The target is a glutaredoxin-like protein from Saccharomycetales yeasts. Its binding site spans a loop-rich surface where an exposed aromatic ring lies among charged side chains.

Target sequence: MRISQYLLKSVTFYTRPQCGLCGTAKTNLMAAGKTVPFDYKEVNIDEPENKEFYDLYAFDVPVMKFEDGSSEKIVMHRITTEQAIETLNSL

The starting design is a 92-residue helical minibinder: SESERLIKIIILKIAIVLKLLAIALDPNASPEEKEKLIKQIQQNMDDAYEALYALKDIPESEKVRIVKEFRRRVKRIVYRDVLGVDDELANQ

Structure prediction before any mutation:
Amino acid sequence: MRISQYLLKSVTFYTRPQCGLCGTAKTNLMAAGKTVPFDYKEVNIDEPENKEFYDLYAFDVPVMKFEDGSSEKIVMHRITTEQAIETLNSL
Amino acid sequence: SESERLIKIIILKIAIVLKLLAIALDPNASPEEKEKLIKQIQQNMDDAYEALYALKDIPESEKVRIVKEFRRRVKRIVYRDVLGVDDELANQ
């Protein structure tokens, strides 16, 4: 049975091209997924269809929205692998 | 030194952000010009943040505080004064 098919936890990663902080945060977040699995969603805020998220987060990327269906936590700019694991476990 | 190099980058990028803000505040700037200037502001802010976070002699909590405050101030000017959107979006 694949655990990823039944994940209740997700992380939406709001990002844009040519963003050094975004690249580092994504690397650390994906490493946390090896310890606490989650469904990964990526939103490029510079795409025209994502204007809503551009208006919200253009000055805040990377923005990581952690969810489990009933609660959410938002972390902005930087995250360590340890912090991501802790955030996932705290949902 | 590496710290001196990073500090010079931070100072340069902040100075560029301030210049770009002044240009974007020109009431004669077109919406297209404003959009282009805003993207340049964002990139230079990202560059300054990356350099700040690379400094080793500043506590991480202080870096986070500085970044949040600078982001908040620039976001407010851009949304309220450059784009003319309401205070709710500007204050997010």

Binder helices 2 and 3 flank target Phe59 and reach target Arg16, Leu21, Asp60 and Arg78. All structures and effects on binding come from prediction, so they are plausible estimates rather than measurements. Every swap is made in the binder and compared with the template, the best design so far.

Step 1 is Leu25→Lys, at a helix 1 position with no lasting hold on the target. The predicted effect is neutral, and the template stays. Lysine finds no partner either, probably because it lies outside the interface.

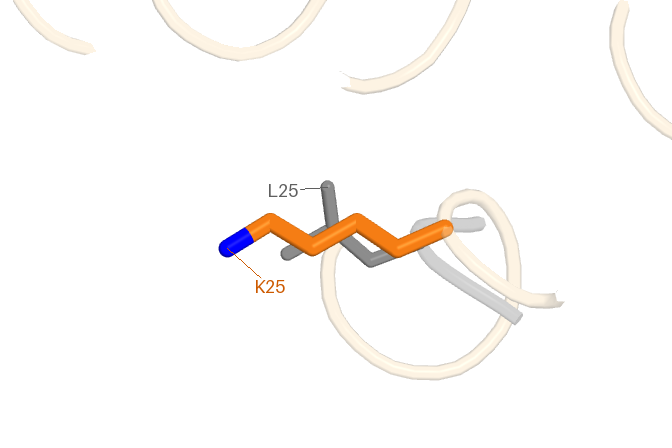
Leu25→Lys, with the old side chain gray and the new one orange; target residues, blue in these views, are too distant to appear. Each close-up shows one of several predicted models, with close polar atoms joined by dashes; the discussion ignores those that don't recur across predictions.

Step 2, Gln42→Glu, alters a helix 2 residue that hydrogen-bonds to target Tyr54 and rests against Tyr54, Ala58 and Phe59. The predicted effect is negative, and the swap is dropped. The variant cannot be placed reliably on the target, perhaps because a charge is costly to bury beside these rings.

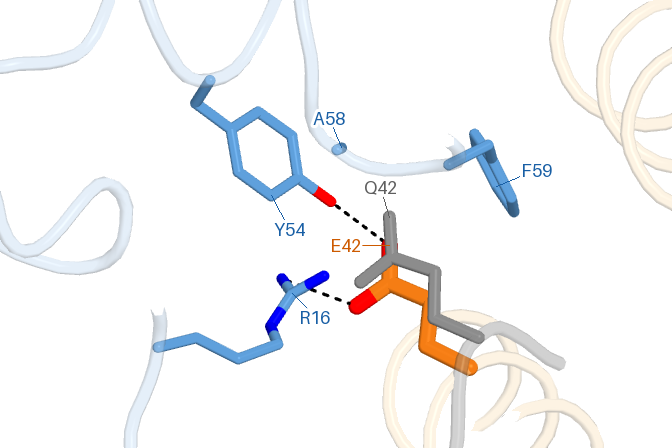
Gln42→Glu with target Arg16, Tyr54, Ala58 and Phe59.

In step 3, Gln92→Met replaces the terminal residue, which grazes target Leu56. With a neutral predicted effect, the template is unchanged. Methionine forms no persistent contact, suggesting that this chain end contributes little.

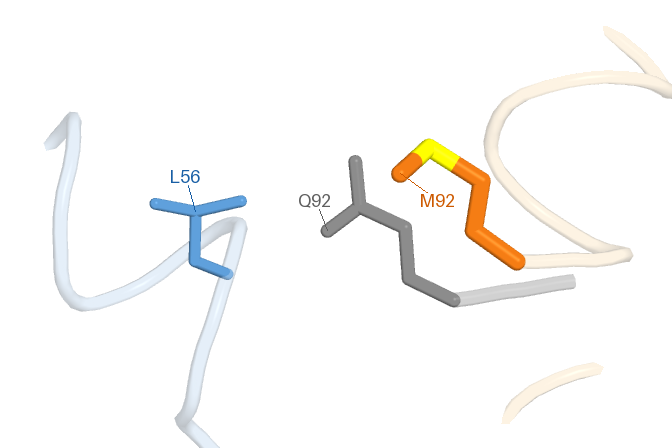
Gln92→Met near target Leu56.

Step 4 combines Lys39→Arg + Tyr49→Leu in helix 2. The lysine forms a salt bridge with target Asp46, and the tyrosine leans on target Leu21. The predicted effect is positive, and the pair enters the template. Arginine keeps the bridge, while leucine only brushes Leu21 and binder Glu50 settles against target Gly20 and Leu21. Binder Arg71 trades its bridge to target Asp60 for a hydrogen bond to the Phe59 backbone. Removing the ring may make room for Glu50, but neither swap can be credited alone.

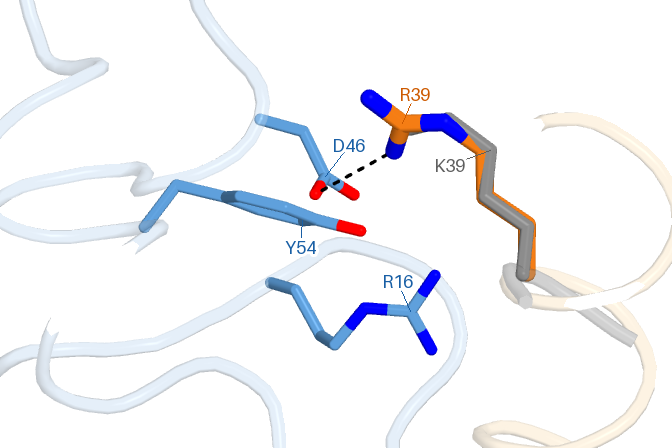
Lys39→Arg with target Arg16, Asp46 and Tyr54.

Step 5 tests Asp46→Trp, where the binder's aspartate now lightly touches target Arg16, Cys19, Leu21 and Val61. The predicted effect is negative, so aspartate remains. Tryptophan does lie against Cys19 and Leu21, but its bulk may suit this partly polar spot poorly.

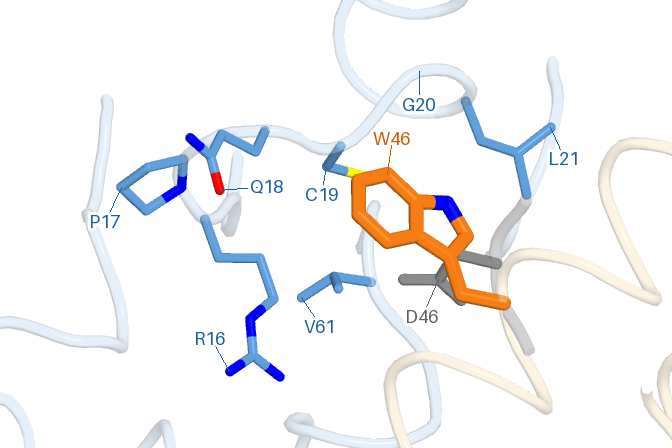
Asp46→Trp with target Arg16, Cys19, Leu21 and Val61.

Step 6 pairs Glu50→Trp + Val74→Asp. The helix 2 glutamate contacts target Gly20 and Leu21, and the helix 3 valine contacts target Phe59. A strongly negative predicted effect rules the pair out. No dependable binding arrangement emerges; crowding by tryptophan, a charge against Phe59, or both could be responsible.

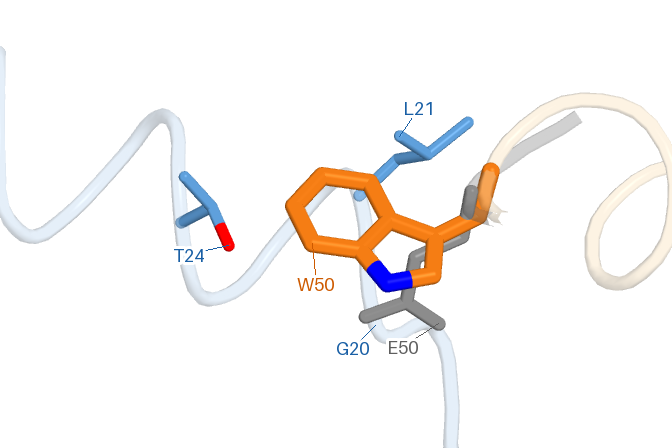
Glu50→Trp, overlaid on the template's pose, with target Gly20, Leu21 and Thr24.

Step 7, Gln43→Leu, replaces a helix 2 amide that hydrogen-bonds to the backbone of target Gln18. The predicted effect is negative, and glutamine is retained. Leucine merely skims Gln18 and cannot supply that bond, which likely explains the loss.

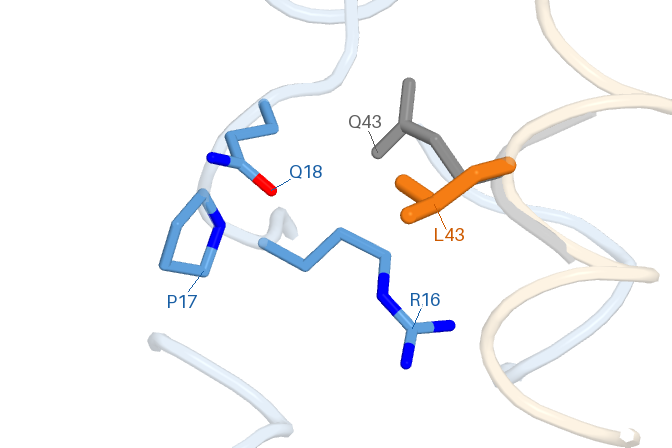
Gln43→Leu with target Arg16, Pro17 and Gln18.

In step 8, Ile38→Val + Glu50→Gln changes helix 2 residues resting on target Phe59 and on target Gly20 and Leu21, respectively. The pair has a negative predicted effect and is discarded. The shorter valine hardly reaches Tyr54 and Phe59, and glutamine only grazes Gly20. Both contacts loosen, so either could matter.

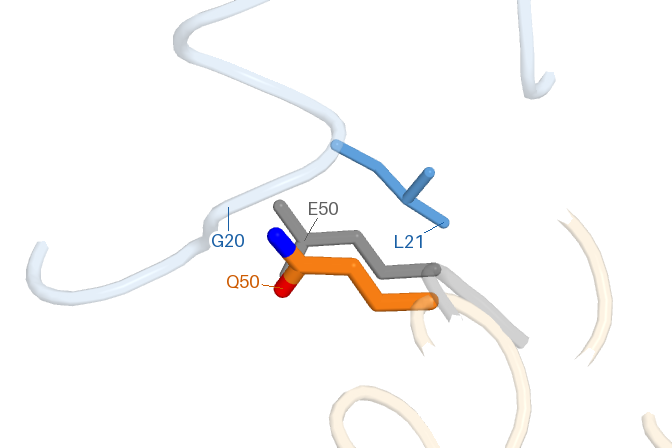
Glu50→Gln with target Gly20 and Leu21.

Step 9 is Gln42→Ala, at the glutamine that hydrogen-bonds to target Tyr54 and touches Phe59. The predicted effect is positive, and alanine joins the template. The Tyr54 bond disappears, but alanine still meets Phe59 and its backbone hydrogen-bonds to target Arg16. Binder Ile41 now reaches Phe59 too. Together with the glutamate result, this suggests that a small, uncharged residue lets the helix sit closer.

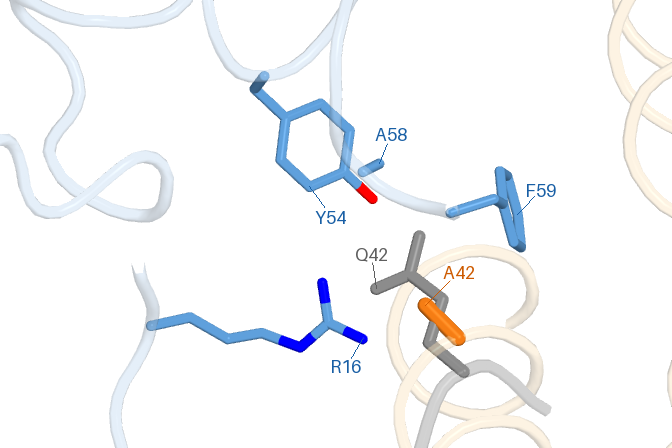
Gln42→Ala with target Arg16, Tyr54, Ala58 and Phe59.

Step 10, Met45→Gln, changes a helix 2 side chain lying against target Phe59. Here the predicted effect is negative, and methionine stays. Glutamine makes only slight contact with the ring, so in this template the polar amide seems a poorer cover for it.

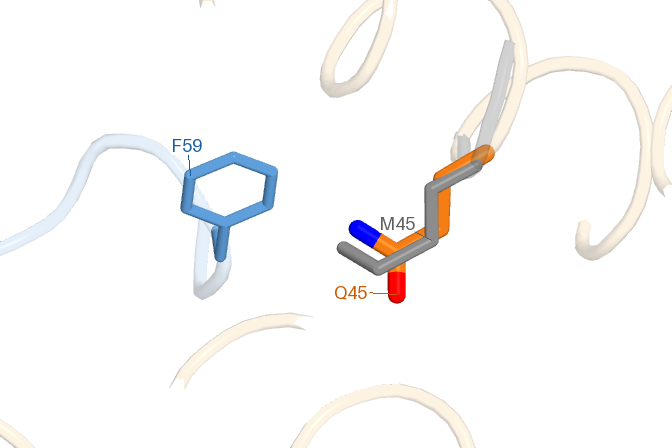
Met45→Gln beside target Phe59.

Step 11 introduces Val64→Glu in helix 3, where valine just reaches target Arg78. Its predicted effect is positive, and the swap is carried forward. Glutamate forms a salt bridge with Arg78, probably helped by both its greater length and its complementary charge.

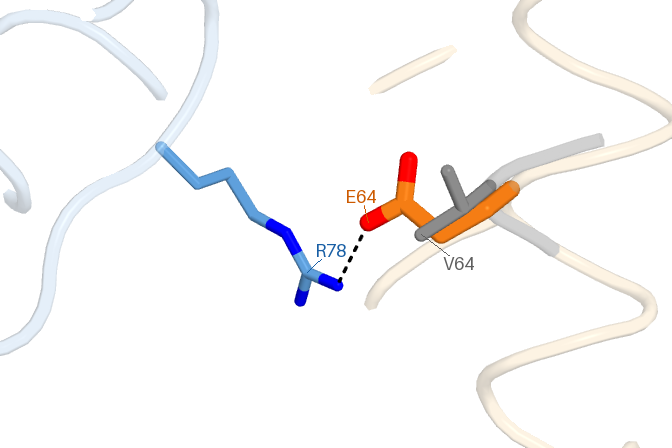
Val64→Glu beside target Arg78.

Step 12, Ile66→Arg, concerns a helix 3 residue without a regular target partner. The predicted effect is neutral, leaving the template as it is. Arginine also stays clear of the target, so its charge apparently has nothing to engage there.

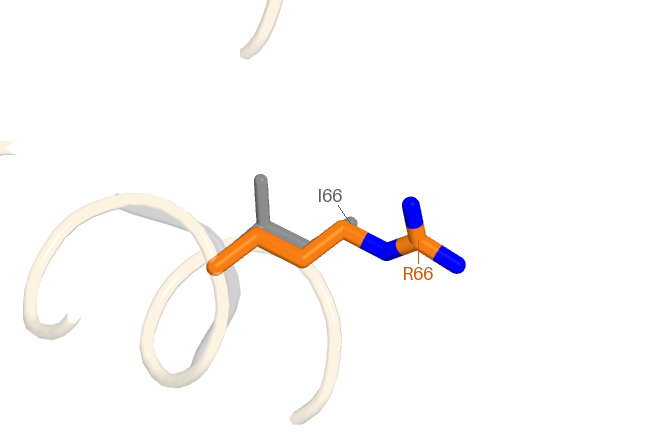
Ile66→Arg, with no target residue near enough to draw.

In step 13, Lys75→Met replaces a helix 3 residue that lies along target Phe59 and forms a salt bridge with target Asp60. The predicted effect is strongly negative, and lysine is kept. Methionine preserves the ring contact but loses the bridge, which points to the charge pair as the important part.

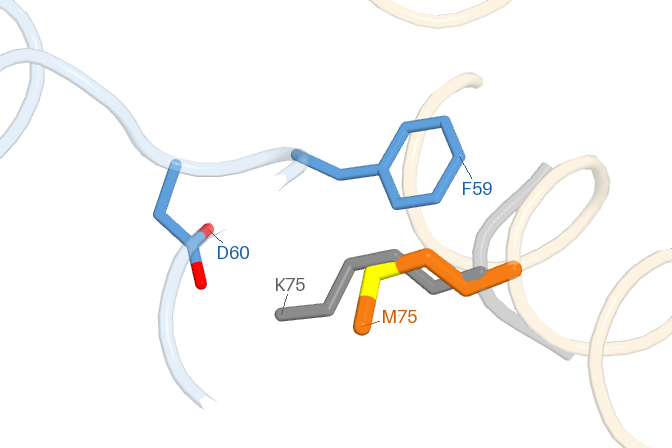
Lys75→Met with target Phe59 and Asp60.

Step 14 combines Asp46→Gln + Val67→Ala. In the current template, the binder's aspartate forms a salt bridge with target Arg16, while the helix 3 valine has no lasting target contact. The predicted effect is positive, and both swaps are adopted. Glutamine rests against target Cys19, binder Gln43 gains a hydrogen bond to Arg16, and alanine remains unengaged. A slim polar side chain may fit where tryptophan did not, although the two swaps' contributions cannot be separated.

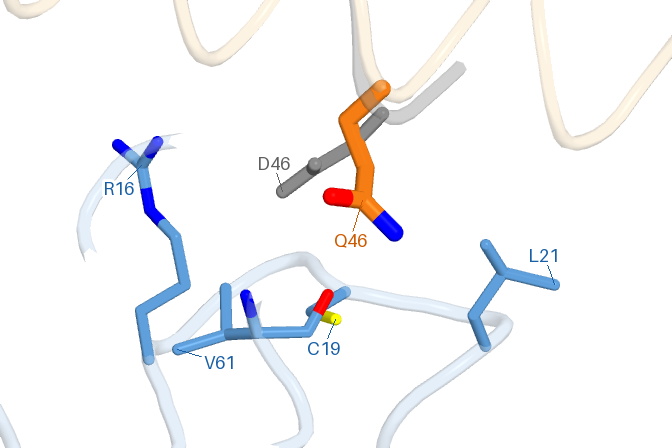
Asp46→Gln with target Arg16, Cys19, Leu21 and Val61.

Step 15 tests Met45→Gln + Phe70→Leu. The methionine covers target Phe59, whereas the helix 3 phenylalanine does not consistently meet the target. The predicted effect is neutral, and neither swap is kept. Glutamine again only skims Phe59, and leucine gains no partner. The contacts do not explain the difference from step 10; Leu70 or the altered template may compensate.

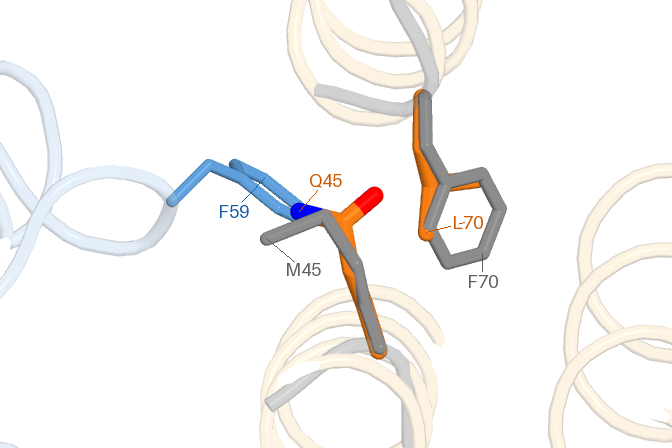
Met45→Gln + Phe70→Leu with target Phe59.

Step 16 is Asp87→Ser, at a helix 4 position that stands apart from the target. A neutral predicted effect leaves the template in place. Serine is likewise unengaged, and although binder Gln43 loses its bond to target Arg16, that bond may be dispensable.

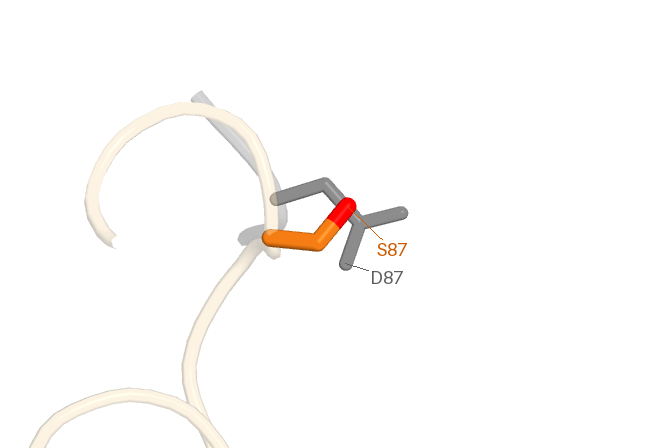
Asp87→Ser, with no target residue within drawing range.

Step 17 pairs Glu50→Thr + Arg80→Gly. The glutamate now lies against target Gly20 and Leu21 and hydrogen-bonds to their backbone; the helix 3 arginine has no persistent target contact. The predicted effect is neutral, and the pair is set aside. Threonine retains only the Gly20 contact, and glycine makes none. Unless glycine compensates, the Glu50 hydrogen bonds appear nonessential.

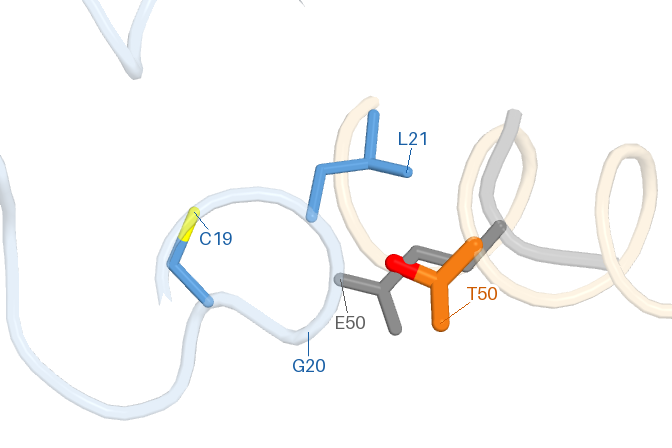
Glu50→Thr with target Cys19, Gly20 and Leu21.

In step 18, Leu89→Phe enlarges a helix 4 residue that rests on target Leu56. The predicted effect is again neutral, so leucine stays. Phenylalanine makes the same contact, suggesting that either hydrophobic side chain serves.

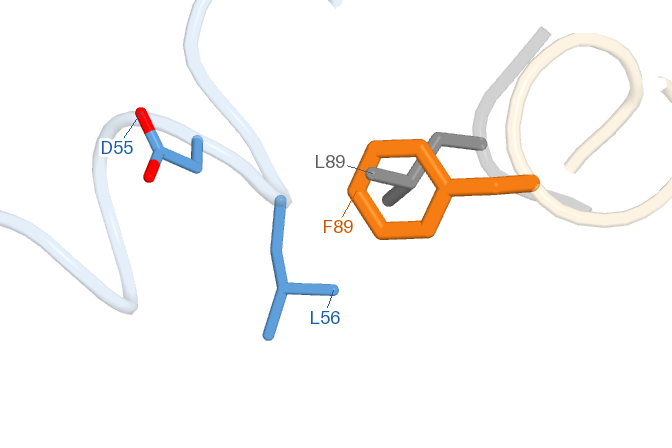
Leu89→Phe with target Asp55 and Leu56.

The best design is the template from step 14, carrying Lys39→Arg + Gln42→Ala + Asp46→Gln + Tyr49→Leu + Val64→Glu + Val67→Ala. It is predicted to be far better than the start, with a confidently modelled interface.

Final sequence: SESERLIKIIILKIAIVLKLLAIALDPNASPEEKEKLIRQIAQNMQDALEALYALKDIPESEKERIAKEFRRRVKRIVYRDVLGVDDELANQ

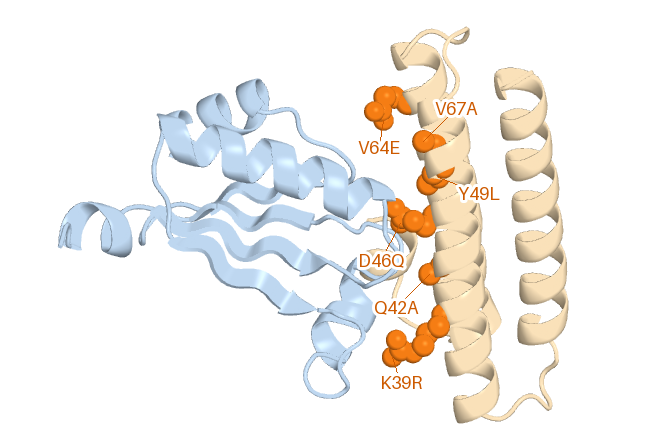
The final complex, with the target pale blue, the binder pale orange and side chains that differ from the start as orange spheres.

The predictions favor a largely nonpolar enclosure for target Phe59, built from binder Ile38, Ile41, Ala42, Met45, Val74, Val78 and Tyr79, with a small side chain at position 42. Around it they favor matched charges: above all binder Lys75 against target Asp60, along with binder Glu60 and Glu64 against target Arg78, and binder Arg39 against target Asp46. The target loop from Arg16 to Leu21 appears to suit polar partners, notably binder Gln43 for the Gln18 backbone and a slim residue such as glutamine at binder position 46. The changes to avoid are acidic residues next to Phe59, thinning its hydrophobic cover, removing the charge at binder position 75, and placing bulky aromatics against that loop, though some of this evidence comes from paired swaps. Single swaps away from the interface or at the chain end offer little predicted gain.